# Side-chain preferences of an antibody Fv against ribosomal protein uL23

Target, large ribosomal subunit protein uL23 from Thermus thermophilus: MKTAYDVILAPVLSEKAYAGFAEGKYTFWVHPKATKTEIKNAVETAFKVKVVKVNTLHVRGKKKRLGRYLGKRPDRKKAIVQVAPGQKIEALEGLI

Starting antibody Fv: VH: QITLKESGPTLVKPTQTLTLTCTVSGFDVEYYIIHWIRQPPGKALEWLGVILWDDRIGYNAAFMSRLTITKDNSKNQVVLTMNNMDPVDTATYYCARAQFVLRAMYYWGQGTLVTVSS VL: DIQMTQSPSSLSASVGDRVTITCKASQDKIIPSAWYQQKPGKAPKLLIYDASKRFTGVPDRFSGSGYGTDFTFTISSLQPEDIATYFCQQYYKGTSTFGQGTKLEIK

Here is the predicted structure of the unmutated complex.
Amino acid sequence: MKTAYDVILAPVLSEKAYAGFAEGKYTFWVHPKATKTEIKNAVETAFKVKVVKVNTLHVRGKKKRLGRYLGKRPDRKKAIVQVAPGQKIEALEGLI
Amino acid sequence: QITLKESGPTLVKPTQTLTLTCTVSGFDVEYYIIHWIRQPPGKALEWLGVILWDDRIGYNAAFMSRLTITKDNSKNQVVLTMNNMDPVDTATYYCARAQFVLRAMYYWGQGTLVTVSS
Amino acid sequence: DIQMTQSPSSLSASVGDRVTITCKASQDKIIPSAWYQQKPGKAPKLLIYDASKRFTGVPDRFSGSGYGTDFTFTISSLQPEDIATYFCQQYYKGTSTFGQGTKLEIK
Repeated sequence: MKTAYDVILAPVLSEKAYAGFAEGKYTFWVHPKATKTEIKNAVETAFKVKVVKVNTLHVRGKKKRLGRYLGKRPDRKKAIVQVAPGQKIEALEGLI
Repeated sequence: QITLKESGPTLVKPTQTLTLTCTVSGFDVEYYIIHWIRQPPGKALEWLGVILWDDRIGYNAAFMSRLTITKDNSKNQVVLTMNNMDPVDTATYYCARAQFVLRAMYYWGQGTLVTVSS
Repeated sequence: DIQMTQSPSSLSASVGDRVTITCKASQDKIIPSAWYQQKPGKAPKLLIYDASKRFTGVPDRFSGSGYGTDFTFTISSLQPEDIATYFCQQYYKGTSTFGQGTKLEIK
């Protein structure tokens, strides 16, 4: 994993993810092969914050119809990132 | 391999509606930002609009009364609809990818020339 | 409504020359900028983003600088393959604007 934009795909904007903003927790879709260390470095570089904890979650792909054959979405990875007390990822706060 | 490809009619009559489809491969469009840009022959790039990963849409004010951008994540497609075409709308139309961290357009389609004439 | 004034509109230079292209935005707020290279018949390619960051694979002779409303793009030593049209772009709050372009030719 080479750069922050290869690691961080998009923010997760569910109600559960929004609730975490008050606690300095931010959730991202990340590259499936990204390690916790790569995610920490990517978030710190992209948003100039200190990351104190990274949790990752594997999200299984759901089956879906692809033309006349049943297919499966690729498996995905979420990361929940805890920033240092008193810090915010302003790019995400402004989306709401 | 990451690709974007614009498809649709290459000839449109004045007053007709243009529909262009950007089909992407090598990534899920759901997580990315897709822009539409056009370039009249020999002229500058003109930004038309954007659809974000969360389906929010921005349009160039000069075109917004005529533009609609939609996205179908299951088909990996973004569709541009432009009403009331005029010969001055003759241009090469591009779709391009950006994303939340890198907002500049770092992957482009090859473009498709759309000619508007009788 | 943001306007971008790019200058010069055309430029002729010799191989090995330092080339400078400028872009000025109509607003005084800090606005991220990008620079693109476009060769005839081809889609644009990203060279510089966030004013000064080189995109992956871009040679180090290409650089960008600036803040606020004034942005500069530099080719430190012009090469024959750098013949192209160059565009600046700003992007801010879900909108984007391109400069009118600079056509670069070799003497």

Residues are numbered sequentially along each chain, not by an antibody scheme. In the starting complex, heavy-chain CDR-H3 covers a largely hydrophobic target surface that includes Tyr5, Ile8, Pro11, Phe47 and Leu92. CDR-H1 meets target Leu9, Trp29 and Arg76, CDR-H2 rests against Ala10, Pro11 and Leu95, and light-chain CDR-L2 flanks target Tyr5.

All structures and binding changes here are computed, and none has been checked by experiment. Each mutant is built on, and compared with, the best design so far, called the baseline.

## Mutant 1

With heavy-chain Y31Q and R56V, the Fv is predicted to bind far more weakly. Gln31 still lies against target Leu9 and Trp29 but loses the tyrosine's packing and hydrogen bond with Arg76. Val56 gives up a marginal contact with target Leu95. The missing aromatic ring is a plausible cause, although the edits are not separated.

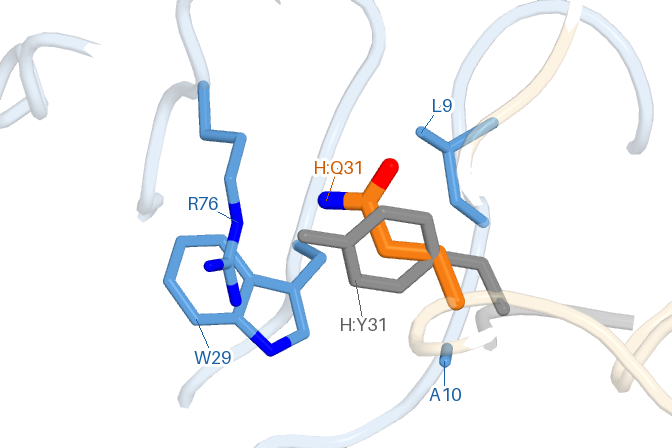
Heavy-chain Y31Q, with the old side chain in gray, the new in orange, and target Leu9, Ala10, Trp29 and Arg76 in blue. Throughout, dashed lines are the polar contacts of just the one model drawn; the text goes by what most predictions agree on, which may be fewer bonds.

## Mutant 2

Heavy-chain D54I, R56Y and F100M send computed binding sharply down. In the baseline, Asp54 and Arg56 only graze the target, whereas Phe100 sits among target Pro11, Phe47, Ala91 and Leu92. The mutant cannot be placed reliably, so its contacts offer no explanation.

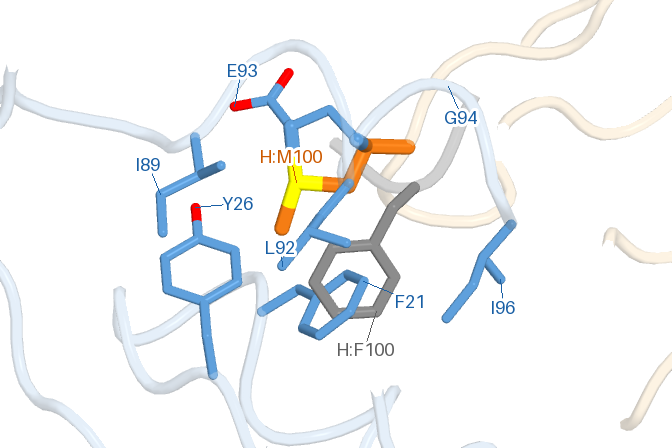
Heavy-chain F100M near target Phe21, Tyr26 and Leu92, with the old binder superimposed on the new pose.

## Mutant 3

Combining heavy-chain Y31E and Q99I with light-chain F55Y gives much weaker predicted binding. The edits remove the ring beside target Trp29 and the amide that bonds to the backbone of target Tyr5 and Ile8, and add a hydroxyl to a ring against Tyr5. The resulting binding mode is too uncertain to interpret.

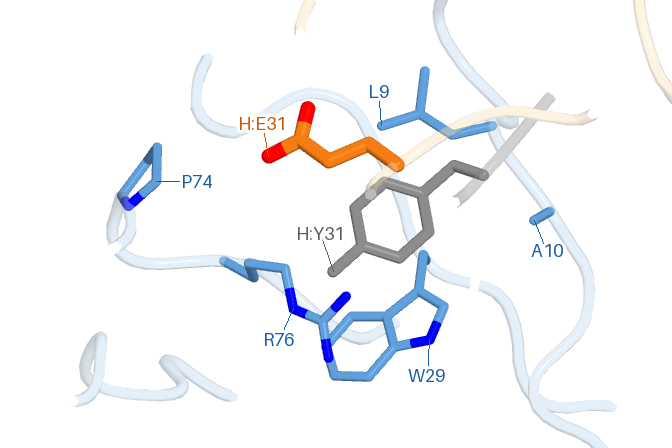
Heavy-chain Y31E with target Leu9, Trp29 and Arg76.

## Mutant 4

Light-chain T56I leaves computed binding about the same. In CDR-L2, Thr56 hydrogen-bonds to target Tyr5, which isoleucine merely brushes. That bond therefore seems to contribute little, although new contacts elsewhere may offset its loss. The edit is not retained.

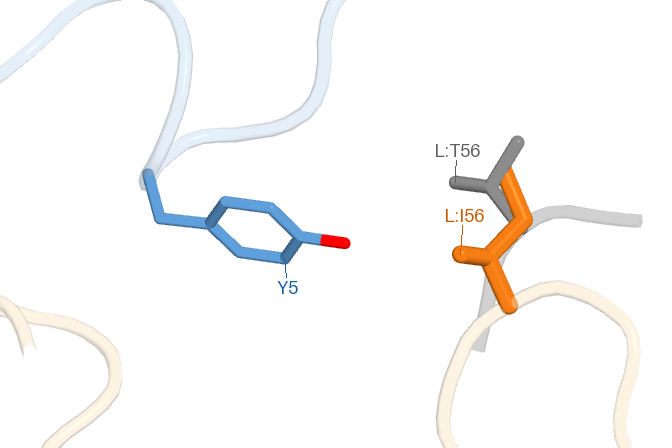
Light-chain T56I beside target Tyr5.

## Mutant 5

Heavy-chain R56K with light-chain F55Y makes no appreciable difference to predicted binding. Both edits are conservative: Lys56 skims target Leu95 as arginine does, and Tyr55 preserves the aromatic packing against target Tyr5. The starting design remains the baseline.

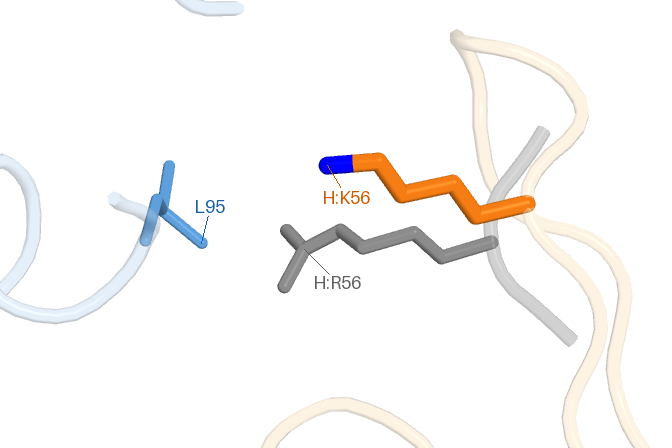
Heavy-chain R56K beside target Leu95.

## Mutant 6

The mutant carrying heavy-chain Y31F and Q99S and light-chain I30P is predicted to bind more tightly. Phe31 keeps the packing against target Leu9, Trp29 and Arg76 without the hydrogen bond to Arg76. Ser99 loses glutamine's bonds to the target backbone, and light-chain position 30 has no lasting contact before or after. Heavy-chain Tyr106 now meets target Tyr5, but the contacts do not clearly explain the gain. All three edits enter the baseline.

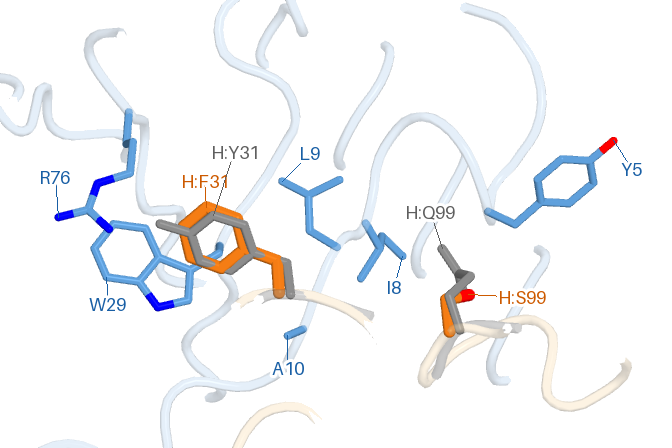
Heavy-chain Y31F and Q99S with target Tyr5, Ile8, Leu9, Trp29 and Arg76.

## Mutant 7

With heavy-chain D28E and F31Y and light-chain Y91E, computed binding goes down. Glu28 trades a faint contact with target Arg73 for packing against Pro74, while light-chain position 91 stays off the interface. Tyr31 recovers its hydrogen bond to target Arg76, which is evidently not enough to favor this combination.

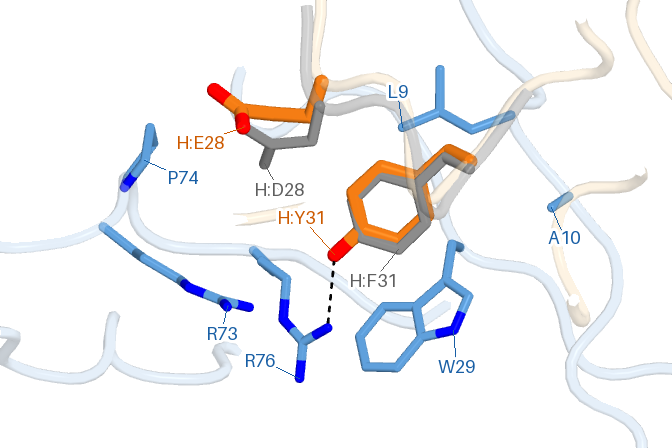
Heavy-chain F31Y and D28E with target Trp29, Arg73, Pro74 and Arg76.

## Mutant 8

Pairing heavy-chain F31Y with light-chain G94R weakens predicted binding. Tyr31 lies against target Leu9, Ala10 and Trp29 but no longer against Arg76. Light-chain position 94, in CDR-L3, makes no stable contact in either form, so suspicion falls on the tyrosine.

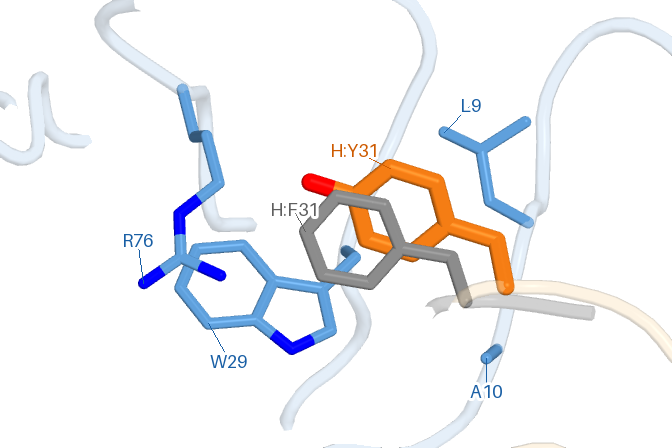
Heavy-chain F31Y with target Leu9, Ala10, Trp29 and Arg76.

## Mutant 9

Heavy-chain F31Y alone lowers computed binding greatly. Tyr31 leaves target Trp29 and hydrogen-bonds to the backbone of Pro74 and Asp75. The Fv shifts, and heavy-chain Phe100 loses target Phe47 and Ala91. This mutant isolates the added hydroxyl as unfavorable. Since tyrosine makes different contacts in mutants 7 to 9, a preference for a nonpolar ring is a safer inference than any single mechanism.

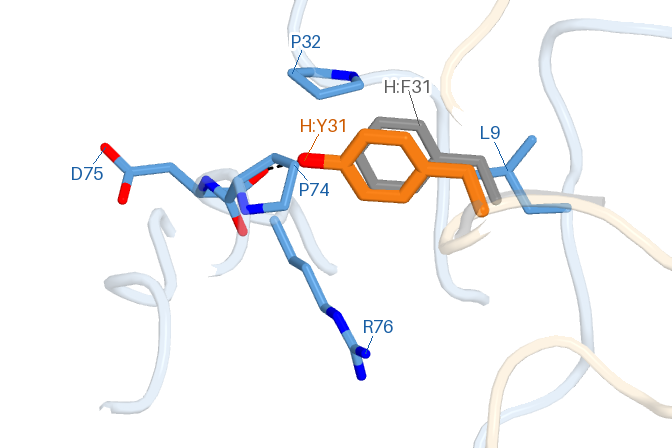
Heavy-chain F31Y near target Pro74, Asp75 and Arg76, with the old binder superimposed on the new pose.

## Mutant 10

With heavy-chain S99Q and light-chain G94R, computed binding goes up slightly. Glutamine's longer side chain restores hydrogen bonds to the backbone of target Tyr5 and Ile8 and rests against Tyr5. Arg94 has no persistent partner here, making Gln99 the likelier contributor, though it is not tested alone. Both edits are carried forward.

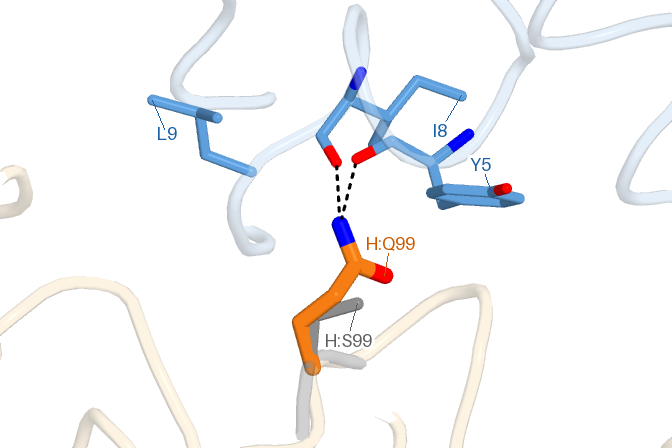
Heavy-chain S99Q with target Tyr5, Ile8 and Leu9.

## Mutant 11

The heavy-chain D54Y mutant is predicted to bind slightly more tightly. Asp54, in CDR-H2, hardly reaches target Leu13, whereas tyrosine packs against this loop residue and hydrogen-bonds to its backbone. A ring with a polar tip plausibly suits a leucine neighbor better than a short carboxylate does. Heavy-chain Leu52 and Arg56 also engage target Leu95 and Ile96, respectively, while Phe31 loses target Leu9. Tyr54 joins the baseline.

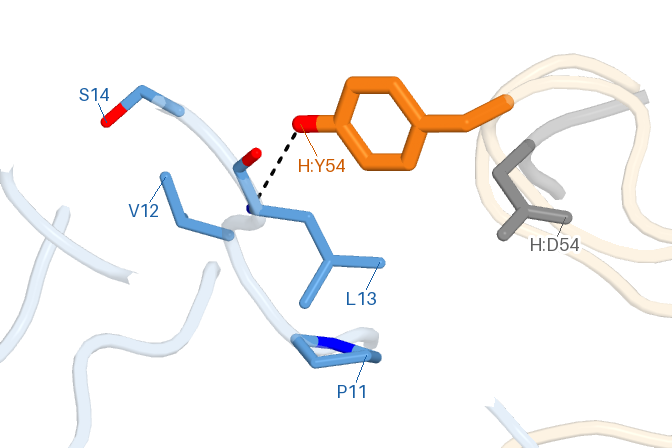
Heavy-chain D54Y with target Pro11, Val12, Leu13 and Ser14.

## Mutant 12

Heavy-chain Q99W and light-chain Y49W produce a large fall in computed binding. Trp99 spreads over target Ala4, Tyr5, Ile8 and Leu9, bonding to the backbone of Ile8 and Leu9 but no longer Tyr5. In the framework, Trp49 loses a slight contact with target Tyr5. Elsewhere, heavy-chain Asp28 loses its salt bridges to target Arg73 and Arg76. The added bulk may disturb the wider fit despite the richer local packing.

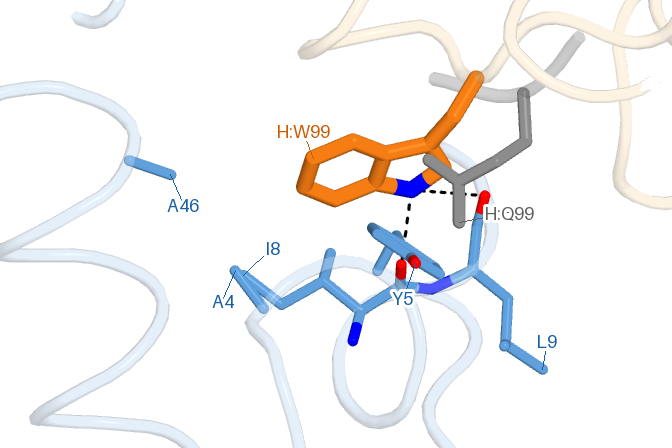
Heavy-chain Q99W with target Ala4, Tyr5, Ile8 and Leu9.

## Mutant 13

After heavy-chain Q99Y and L102F and light-chain K93H, the Fv is predicted to bind much more weakly. Tyr99 and Phe102 still lie against target Tyr5, and His93 against target Gly94, but the backbone hydrogen bonds from position 99 disappear. Together with mutant 12, this suggests that large aromatics fit poorly at 99, although neither mutant isolates that edit.

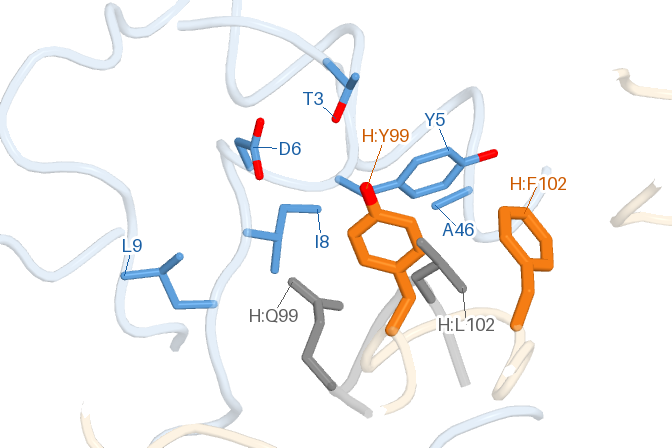
Heavy-chain Q99Y and L102F with target Tyr5, Ile8 and Leu9.

## Mutant 14

Heavy-chain R56K and Q99S with light-chain K93G take computed binding down steeply. Lys56 loses arginine's packing and backbone bond at target Ile96, Ser99 loses the bonds to target Tyr5 and Ile8, and Gly93 has no side chain to lay against target Gly94. R56K and Q99S each appear in earlier mutants without a net penalty, so the cost may come from K93G or from loosening several contacts together.

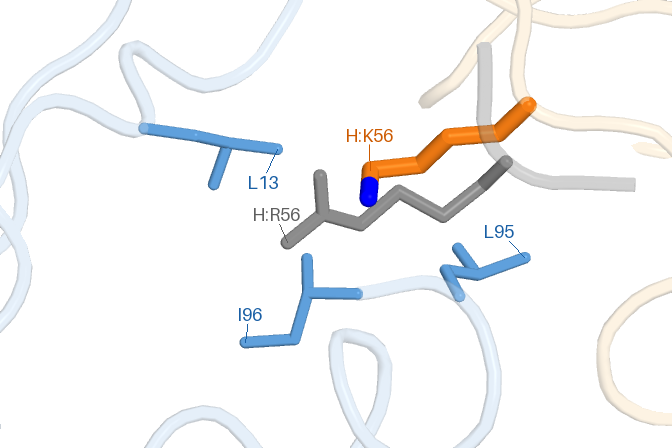
Heavy-chain R56K with target Leu13, Leu95 and Ile96.

## Mutant 15

Heavy-chain F31W weakens predicted binding. Tryptophan contacts target Trp29 and Arg76 just as phenylalanine does, so its immediate partners do not explain the decline. The larger ring may displace its neighbors, since heavy-chain Asp28 loses its salt bridge to target Arg76 and heavy-chain Trp53 leaves target Ala10.

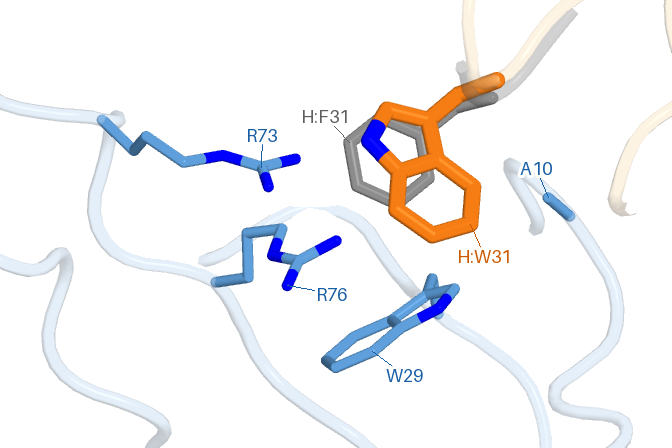
Heavy-chain F31W with target Ala10, Trp29, Arg73 and Arg76.

## Mutant 16

With heavy-chain Q99S and F100L and light-chain F55Y, computed binding is essentially unchanged. Leu100 retains target Phe28, Phe47 and Leu92 while giving up Pro11 and Leu95. Ser99 again forfeits the backbone bonds, but Tyr55 sits more fully against target Tyr5 than Phe55 does, and heavy-chain Tyr32 gains a hydrogen bond to target Asp6. Gains and losses may cancel, and the baseline is kept.

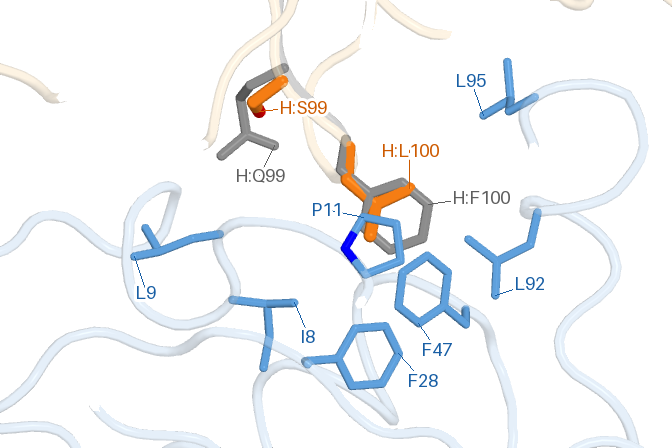
Heavy-chain F100L and Q99S with target Ile8, Pro11, Phe28, Phe47 and Leu92.

## Mutant 17

Heavy-chain L52M, V101E and R103L bring computed binding down. Met52 and Leu103 both preserve packing against target Leu95. Glu101 loses valine's contacts with target Ala4 and Ala46 and instead hydrogen-bonds to the backbone of Asp6, Val7 and Ile8. Placing a charge in this nonpolar patch may cost more than those bonds return, though the other edits could share responsibility.

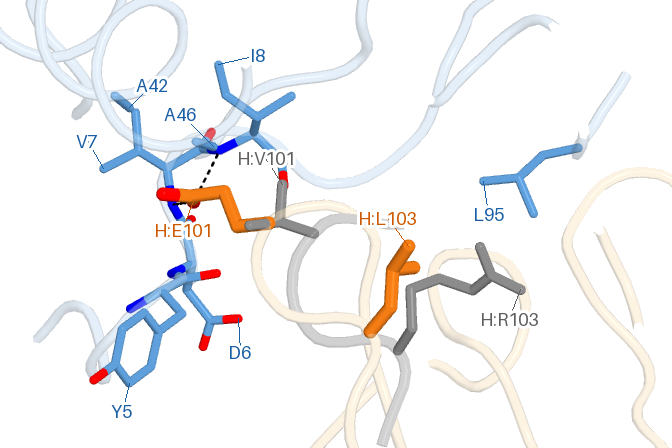
Heavy-chain V101E and R103L with target Asp6, Val7, Ile8, Ala46 and Leu95.

## The best design and what the target favors

Mutant 11 ranks highest and is predicted to bind far more tightly than the starting design. It differs by heavy-chain Y31F and D54Y and light-chain I30P and G94R, with heavy-chain position 99 back at glutamine.

Final sequence: VH: QITLKESGPTLVKPTQTLTLTCTVSGFDVEFYIIHWIRQPPGKALEWLGVILWYDRIGYNAAFMSRLTITKDNSKNQVVLTMNNMDPVDTATYYCARAQFVLRAMYYWGQGTLVTVSS VL: DIQMTQSPSSLSASVGDRVTITCKASQDKPIPSAWYQQKPGKAPKLLIYDASKRFTGVPDRFSGSGYGTDFTFTISSLQPEDIATYFCQQYYKRTSTFGQGTKLEIK

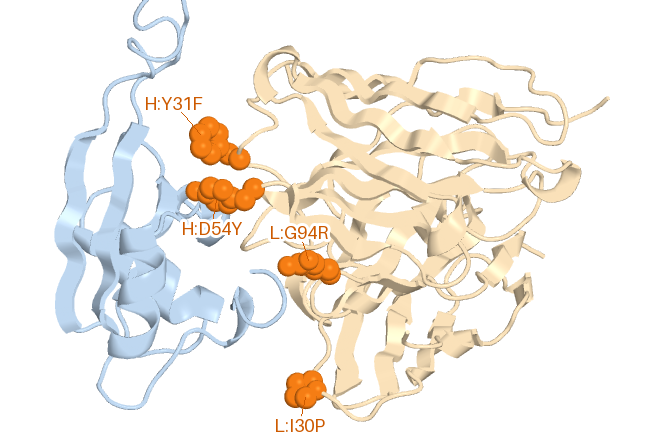
The final complex, with the target in pale blue, the binder in pale orange and side chains that differ from the start as orange spheres.

The predictions favor a hydrophobic core supplied by the heavy chain. Phe100 lies among target Pro11, Phe28, Phe47, Leu92 and Leu95, Val101 against target Ala4, Tyr5, Ile8 and Ala46, and Trp53 against target Ala10, Pro11 and Leu95. Leucine is tolerated at position 100 in one combination. Alongside, Gln99 offers an amide to the target backbone, although serine can serve in some settings.

The clearest preferences come from single heavy-chain edits. Position 31 favors phenylalanine over tyrosine or tryptophan against target Trp29 and Arg76, and position 54 slightly favors tyrosine over aspartate beside target Leu13.

Around this core, the model pairs heavy-chain Asp28 and Glu30 with the basic patch of target Arg73 and Arg76. Heavy-chain Arg56 and light-chain Arg94 hydrogen-bond to the target's C-terminal backbone, though the individual value of these peripheral contacts is untested.

On the less direct evidence of combined edits, the predictions discourage glutamine or glutamate at heavy-chain position 31, large aromatics at 99, a charge at 101, and trimming several contacts at once. They favor keeping the nonpolar fit intact and adding hydrogen bonds only where that fit survives.